# Side-chain replacements in a minibinder against holo-ACP synthase

The surface that the binder covers on holo-ACP synthase from Bacillaceae is largely helical, and it mixes exposed arginine and lysine side chains with aliphatic ones. The binder is a minibinder of 82 residues.

Target sequence: MAIGLGIDLVEIDRIEVLLERTSGKVLEKVLHPQELELYDQLEQSKRKTEWFAGRLAVKEAIKKAIGSGIQNKLRLIDIIITNDSFGKPIATFSNHIKTIYEEYQIEISITHSEKSVAAIAIQYPAKTVHDHIS

Starting binder sequence: DEREEKRREIAIRVFAELFDRRNGVDLTNRDEPDELKDEFIKELIEKKGFSKEEAEDVWDDIYIFVMFNGNRLDEEAFLAFQ

The two are predicted to dock like this:
């Protein structure tokens, strides 16, 4: 049984540079269309930048946690970050990735300061009937 | 299309030369990347027949790619990136 770990630290001024210098093109390289809709609903530039930095940080952490297996085939737009009813971030995948990745679960956490966003991802095998009762 | 693929091949080779000449400059540096970008755009327009719009568009693609690859250039990976 293999557990994967990934961590990433993103500086918010780096995101400001990316957004400015690509005229927002970087958003389409990172965000799933569902996430882009959420991004567009944010009204303030600072909020948009912090939110996007969080998405980038956690998606990079997820790719690191998965490792060399399907890492090259996993595009950032294939990772979808939503929140549960308590505001906890949840990672899911586009349908074609889900069929490849059914045997594993990803847990994530995101935190930020005024200048930075950090994220952690943990990949672990999905439980089976053989493993135990929960 | 084939024409777009050829432009990307030309552009990444020009970028690689300029990027190597600057010793793998950190693209997050606000001052340094602007000089690299200007030289790249100028060379594509003046020596490779790109329009301004084409040169700026491919610059954005390369810039995003290098930023996501830890400020490293991999020409073959870039051409497959799309």
């Amino acid at each position: 049984m293999a557990i994967g770990l990934g961590i990433d630290l993103v500086e918010i001024d780096r995101i400001e540079v990316l957004l400015e210098r690509t005229s927002g093109k970087v958003l389409e390289k990172v965000l799933h269309p569902q996430e882009l809709e959420l991004y567009d609903q944010l009204e303030q530039s600072k909020r948009k930048t912090e939110w996007f930095a969080g998405r980038l940080a956690v998606k990079e952490a997820i790719k690191k946690a998965i490792g060399s297996g399907i890492q090259n085939k996993l595009r950032l737009i294939d990772i979808i970050i939503t929140n549960d009813s308590f505001g906890k971030p949840i990672a899911t995948f586009s349908n074609h990735i889900k069929t490849i990745y059914e045997e594993y679960q990803i847990e994530i956490s995101i935190t930020h300061s005024e200048k930075s966003v950090a994220a952690i991802a943990i990949q672990y095998p999905a439980k089976t009937v053989h493993d135990h009762i929960s | 299309d084939e024409r777009e693929e050829k432009r990307r091949e030309i552009a990444i080779r020009v970028f690689a030369e300029l990027f190597d000449r600057r010793n793998g400059v950190d693209l997050t540096n606000r001052d340094e990347p602007d000089e690299l970008k200007d030289e790249f755009i100028k060379e594509l327009i003046e020596k490779k027949g790109f329009s301004k719009e084409e040169a700026e568009d491919v610059w954005d693609d390369i810039y995003i790619f290098v930023m996501f690859n830890g400020n490293r250039l991999d020409e073959e990976a870039f051409l497959a990136f799309q």

All structures and outcomes here are computed predictions, and none comes from an assay. Each variant is made from, and compared with, the parent sequence, meaning the best design up to that point. Replacements always concern the binder and are carried forward only where stated.

1. N29S shortens a loop residue that only grazes target R21. The predicted call is that it does little to binding. The serine makes no lasting contact with the target, which suggests that either small polar side chain serves at this peripheral position.

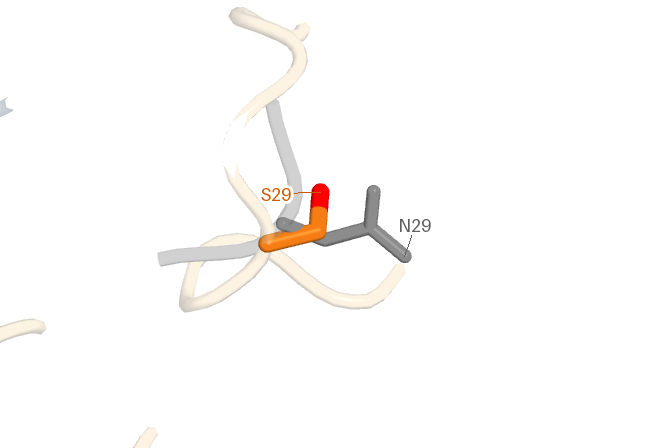
N29S is shown with the old side chain in gray and the new one in orange; target residues, blue in close-ups, are too distant to appear here. Here and below, any dashes link polar atoms that lie close in one sampled model; the text follows the consensus of the predictions, so the two can differ.

2. P33K/D61G replaces a loop proline resting on target R21 and a helix 3 aspartate salt-bridged to target K25. The prediction reads as a loss for binding. The variant cannot be placed reliably on the target. Lysine may be repelled by the arginine, and glycine removes a charge pair and may loosen the helix, but the effects cannot be separated.

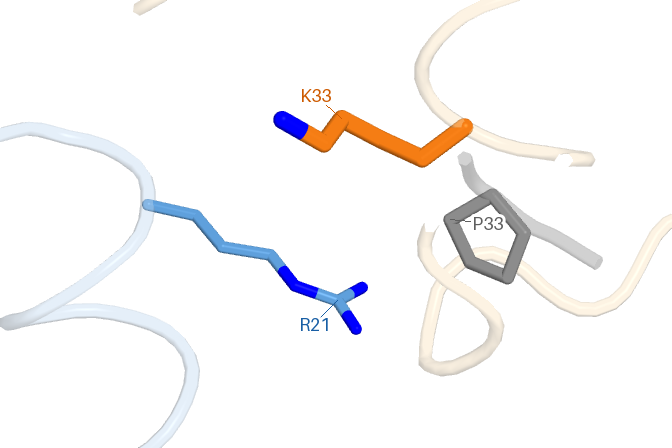
P33K is shown beside target R21.

3. T28F/Y63F/F68L alters a loop threonine lying against target R14 and two helix 3 residues: a tyrosine on target L18, R21 and T22, and a phenylalanine on target V30. The binder ends up with better predicted binding, and this variant becomes the parent sequence. Binder F28 covers target R14 and V17, F63 stays on target R21 and T22, and L68 reaches target V26, V30 and L56. Broader nonpolar packing is a plausible cause, although no single replacement can be credited.

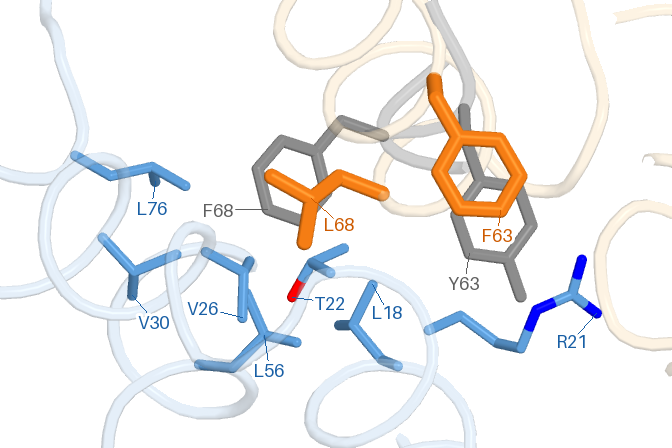
F68L and Y63F are shown with target L18, R21, T22, V26, V30, L56 and L76.

4. I64P replaces a helix 3 isoleucine seated among target T22, K25, V26 and K29. The binder is predicted to be far looser than the parent sequence, and no dependable binding geometry emerges. Proline lacks the amide hydrogen that a helix needs, so it probably distorts helix 3 as well as removing the isoleucine's packing.

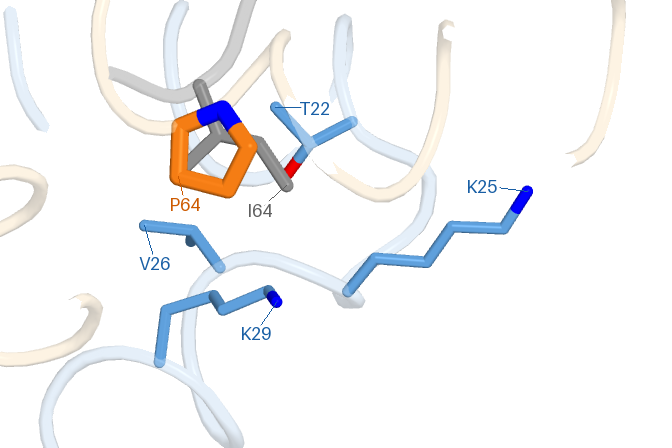
I64P is laid onto the pose of the parent sequence, with target T22, K25, V26 and K29.

5. F28D/I64E/L68G changes the loop phenylalanine on target R14 and V17, the same helix 3 isoleucine, and the leucine on target V26, V30 and L56. It can be regarded as a large downgrade to predicted binding. The binder finds no convincing placement, presumably because carboxylates are costly to bury and glycine offers nothing to pack.

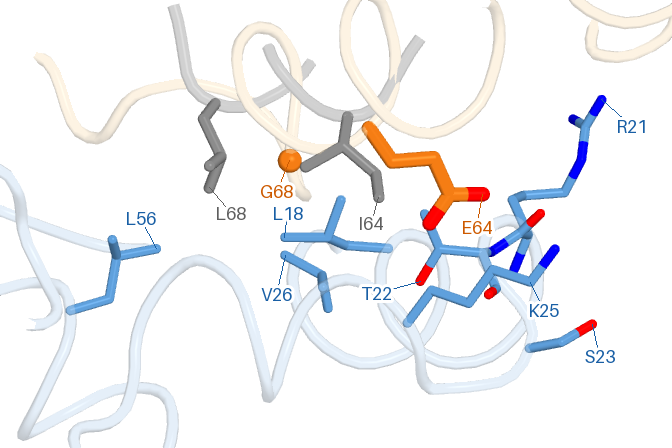
I64E and L68G are laid onto the pose of the parent sequence, near target residues including T22, K25, V26 and L56.

6. Here M67Y is examined, at a helix 3 position touching target L18. Predicted binding is enhanced, and the replacement is kept. The tyrosine contacts target I15 and L56 as well as L18, while binder D26 gains a salt bridge to target R14. The larger ring seems to fill a nonpolar patch that methionine only partly covers.

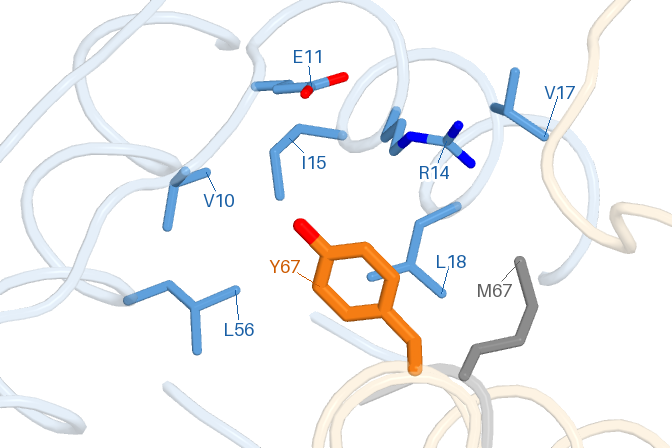
M67Y is shown among target residues including I15, L18 and L56.

7. F28Q/D60W replaces the loop ring on target R14 and a helix 3 aspartate lying against target T22 and K25. The computed verdict is reduced binding. The tryptophan keeps the aspartate's neighbors and the glutamine makes a backbone hydrogen bond with target R21, but the binder shifts. Salt bridges to target R14 and E16 are lost as one to target K73 forms. Either the missing ring or the added bulk could drive the shift.

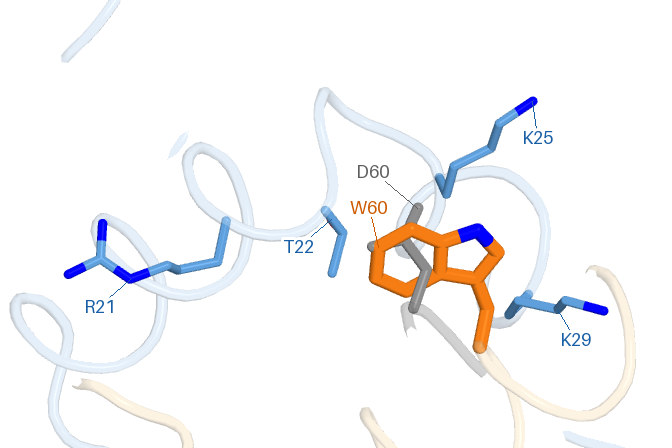
D60W is shown with target R21, T22, K25 and K29.

8. R30P removes a loop arginine that pairs with target E16 and E20, lies against target V17 and makes a backbone hydrogen bond with target R21. On the modelled evidence, this is a gain for binding, and it enters the parent sequence. The proline rests on target D13 and V17, and binder L27 loses its backbone hydrogen bond with target R21. The contacts alone do not explain the gain; proline may stiffen the loop in a useful shape.

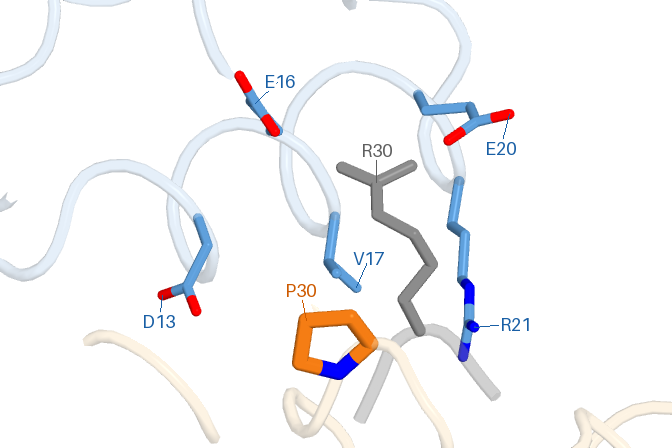
R30P is shown with target D13, E16, V17, E20 and R21.

9. K37A truncates a helix 2 lysine that only brushes target R21. The binder ends up with far worse predicted binding. The alanine has no stable target contact. Binder P30, P33 and D34 gain interactions with target R21, while the loop loses contacts with target D13 and V17 and its salt bridge to target R14. The cost may therefore come from rearrangement of this particular loop, more than from the lysine's own contact.

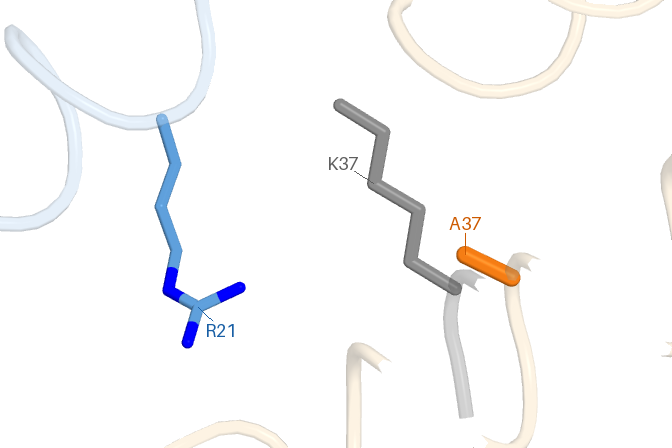
K37A is shown beside target R21.

10. D26N/D34Y/I64A alters the loop aspartate paired with target R14, another resting on target R21, and the isoleucine on target T22, V26 and K29. Binding is expected to be far looser than for the parent sequence. The position of the binder becomes uncertain. Loss of negative charge near the arginines and loss of nonpolar bulk in helix 3 could both contribute.

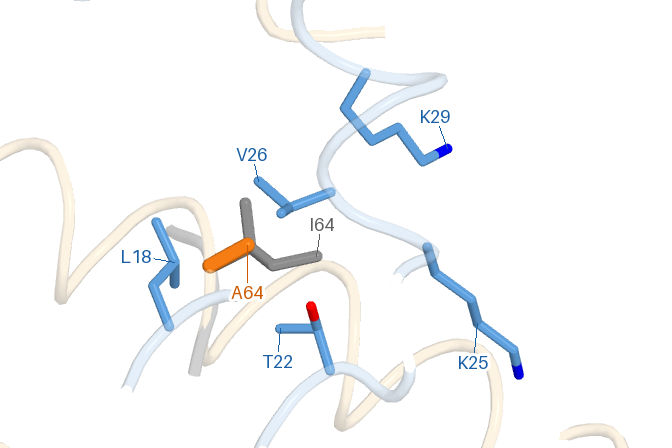
I64A is shown with target L18, T22, K25, V26 and K29.

11. D60S/F81W changes the helix 3 aspartate on target T22 and K25 and a phenylalanine near the C-terminus with no persistent target contact. The pair counts as an upgrade to predicted binding, and both replacements are retained. Serine keeps the same neighbors, and tryptophan lies against target K29. Binder D34 now forms a salt bridge with target R21, whose backbone accepts hydrogen bonds from binder K37 and W59. Indole packing along the lysine and a closer fit around the small serine are both possible causes.

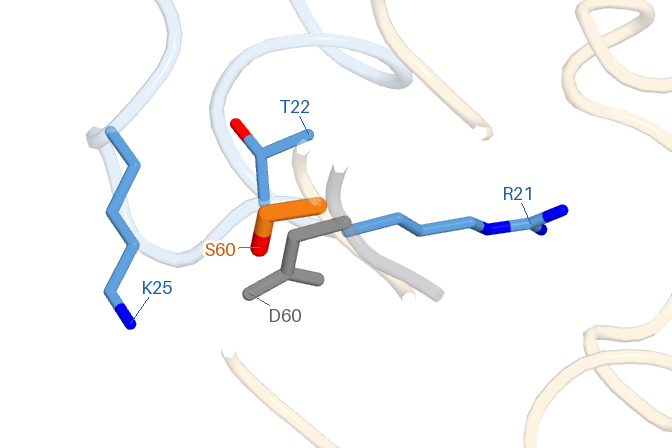
D60S is shown with target R21, T22 and K25.

12. Here K6R/K37A is examined: the helix 1 lysine has no regular target contact, while the helix 2 lysine now bonds to the backbone of target R21. Predicted binding is essentially unaffected. Neither new residue engages the target, and binder W59 loses its hydrogen bond, but binder D57, D61 and I64 gain contacts with target K25. The contrast with variant 9 suggests that the present interface can absorb K37A, although compensation by K6R is not excluded.

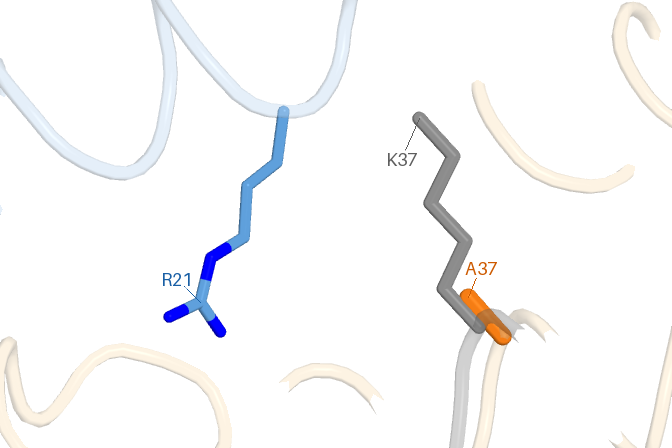
K37A is shown next to target R21.

13. L27I/N29A/K48H changes a loop leucine skimming target V17 and R21, a loop asparagine skimming target R14 and V17, and a helix 2 lysine without a settled target contact. The prediction is for reduced binding. The new residues remain marginal to the interface. Contacts with target K25 increase, but binder F28 leaves target R14 and binder W59 loses its bond to target R21, so the harm is probably indirect.

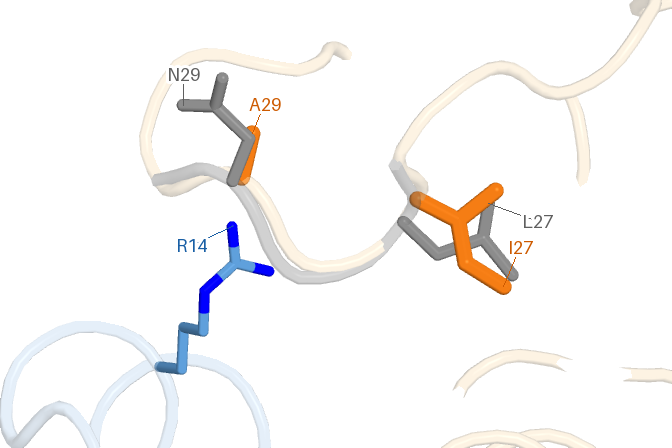
N29A and L27I are shown with target R14.

14. N29A alone replaces the asparagine at the fringe of target R14 and V17. It amounts to a predicted loss for binding. The alanine is also peripheral, yet binder K37 and W59 lose their hydrogen bonds to target R21, and binder S60 leaves target K25. Since serine is tolerated in the starting design, a small polar side chain here may help to shape the loop.

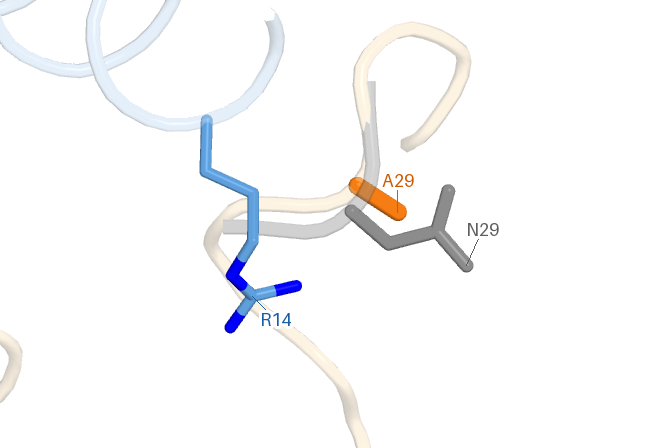
N29A is shown with target R14.

15. W59F replaces the helix 3 tryptophan that bonds to the backbone of target R21. The binder ends up binding better in the prediction, and the replacement is carried forward. Phenylalanine packs against the same arginine. The smaller ring apparently fits well enough to outweigh the lost hydrogen bond.

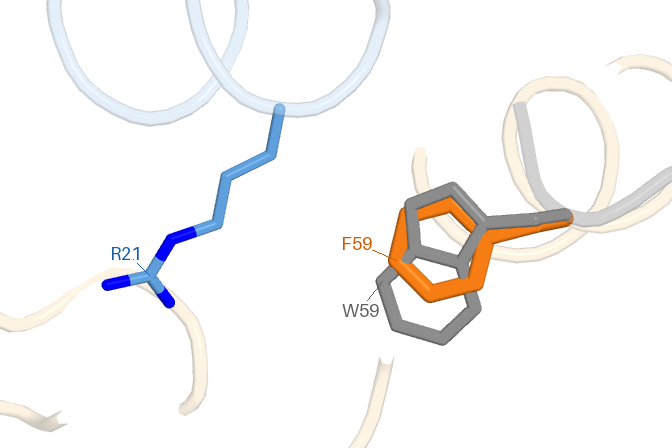
W59F is shown beside target R21.

16. F63Y restores the original tyrosine at a helix 3 position covering target V17, L18, R21 and T22. Predicted binding is on par with the parent sequence. The tyrosine adds a hydrogen bond to target R21 but gives up target V17. The ring common to both residues seems to matter more than the hydroxyl.

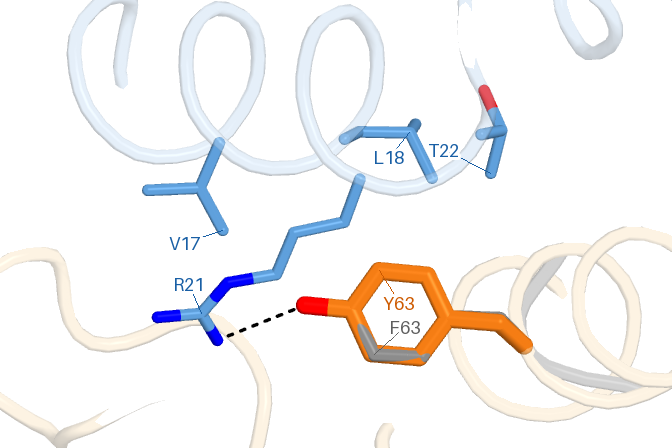
F63Y is shown with target V17, L18, R21 and T22.

17. D26E/S60Q/F63W enlarges the aspartate paired with target R14, the serine on target T22 and K25, and the phenylalanine on target V17, L18, R21 and T22. It represents a large downgrade to computed binding. The glutamine keeps the serine's neighbors, but the salt bridge disappears, the tryptophan misses target V17 and L18, and binder K37 and F59 lose their hold on target R21. Crowding is a likely explanation, though it cannot be assigned to one replacement.

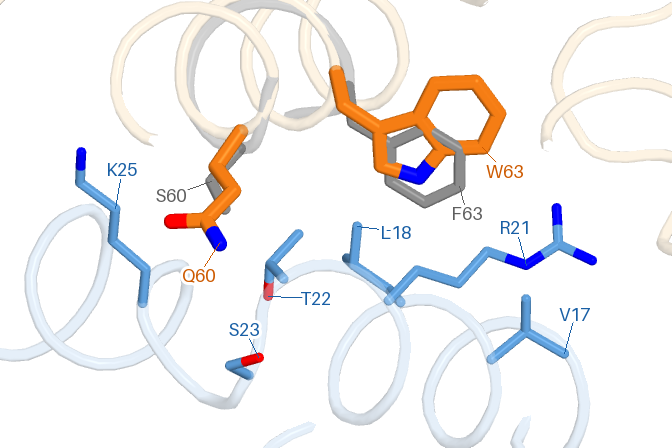
F63W and S60Q are shown with target V17, L18, R21, T22, S23 and K25.

18. Here F59M/D61N is examined, replacing the helix 3 ring on target R21 and the aspartate paired with target K25 and K29. Predicted binding is diminished. The methionine scarcely reaches target R21, the asparagine only grazes target K29, and binder F63 loses target L18 and T22. Added loop packing on target V17 and L18 apparently fails to offset the weaker engagement of helix 3.

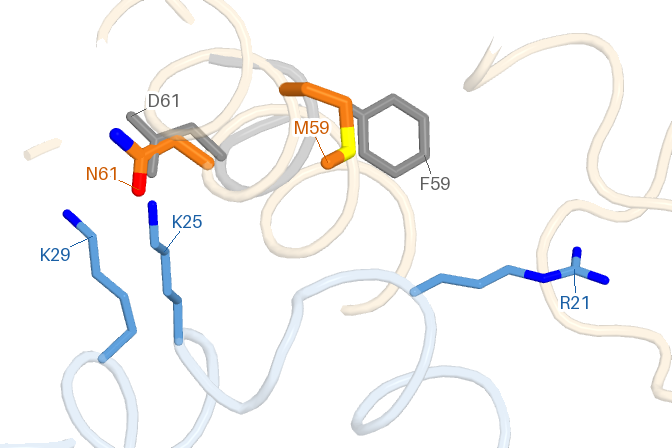
D61N and F59M are shown with target R21, K25 and K29.

The best design overall is variant 15, which carries T28F/R30P/W59F/D60S/Y63F/M67Y/F68L/F81W. It is predicted to bind far better than the starting design, and its interface is modelled with confidence.

Final binder sequence: DEREEKRREIAIRVFAELFDRRNGVDLFNPDEPDELKDEFIKELIEKKGFSKEEAEDVFSDIFIFVYLNGNRLDEEAFLAWQ

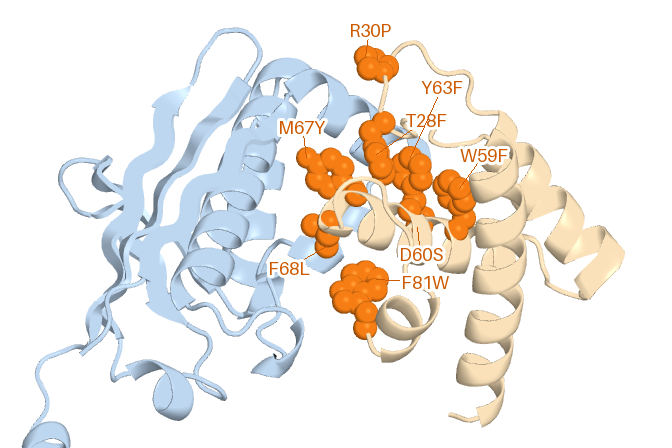
The final complex is shown with the target in pale blue, the binder in pale orange and the side chains that differ from the start as orange spheres.

The predictions favor a binder whose helix 3 presents a well-fitted nonpolar face. This means phenylalanine at position 59 against target R21, phenylalanine or tyrosine at 63 over target L18 and T22, isoleucine at 64 among target T22, V26 and K29, and tyrosine at 67 on target I15, L18 and L56. Binder F28, S60, L68 and W81 also belong to the preferred design, though each is supported only in combination. Around this face, binder aspartates 26, 34, 57 and 61 complement the positive charges of target R14, R21, K25 and K29. The loop appears to prefer proline at 30 and a small polar residue at 29, while the need for lysine at 37 depends on the surrounding sequence.

The predictions disfavor proline at binder position 64 and alanine at 29. On the less direct evidence of combined replacements, they also argue against stripping nonpolar bulk from 28, 64 or 68, removing the charge at 61, altering the aspartate at 26, and crowding 60 or 63 with larger side chains.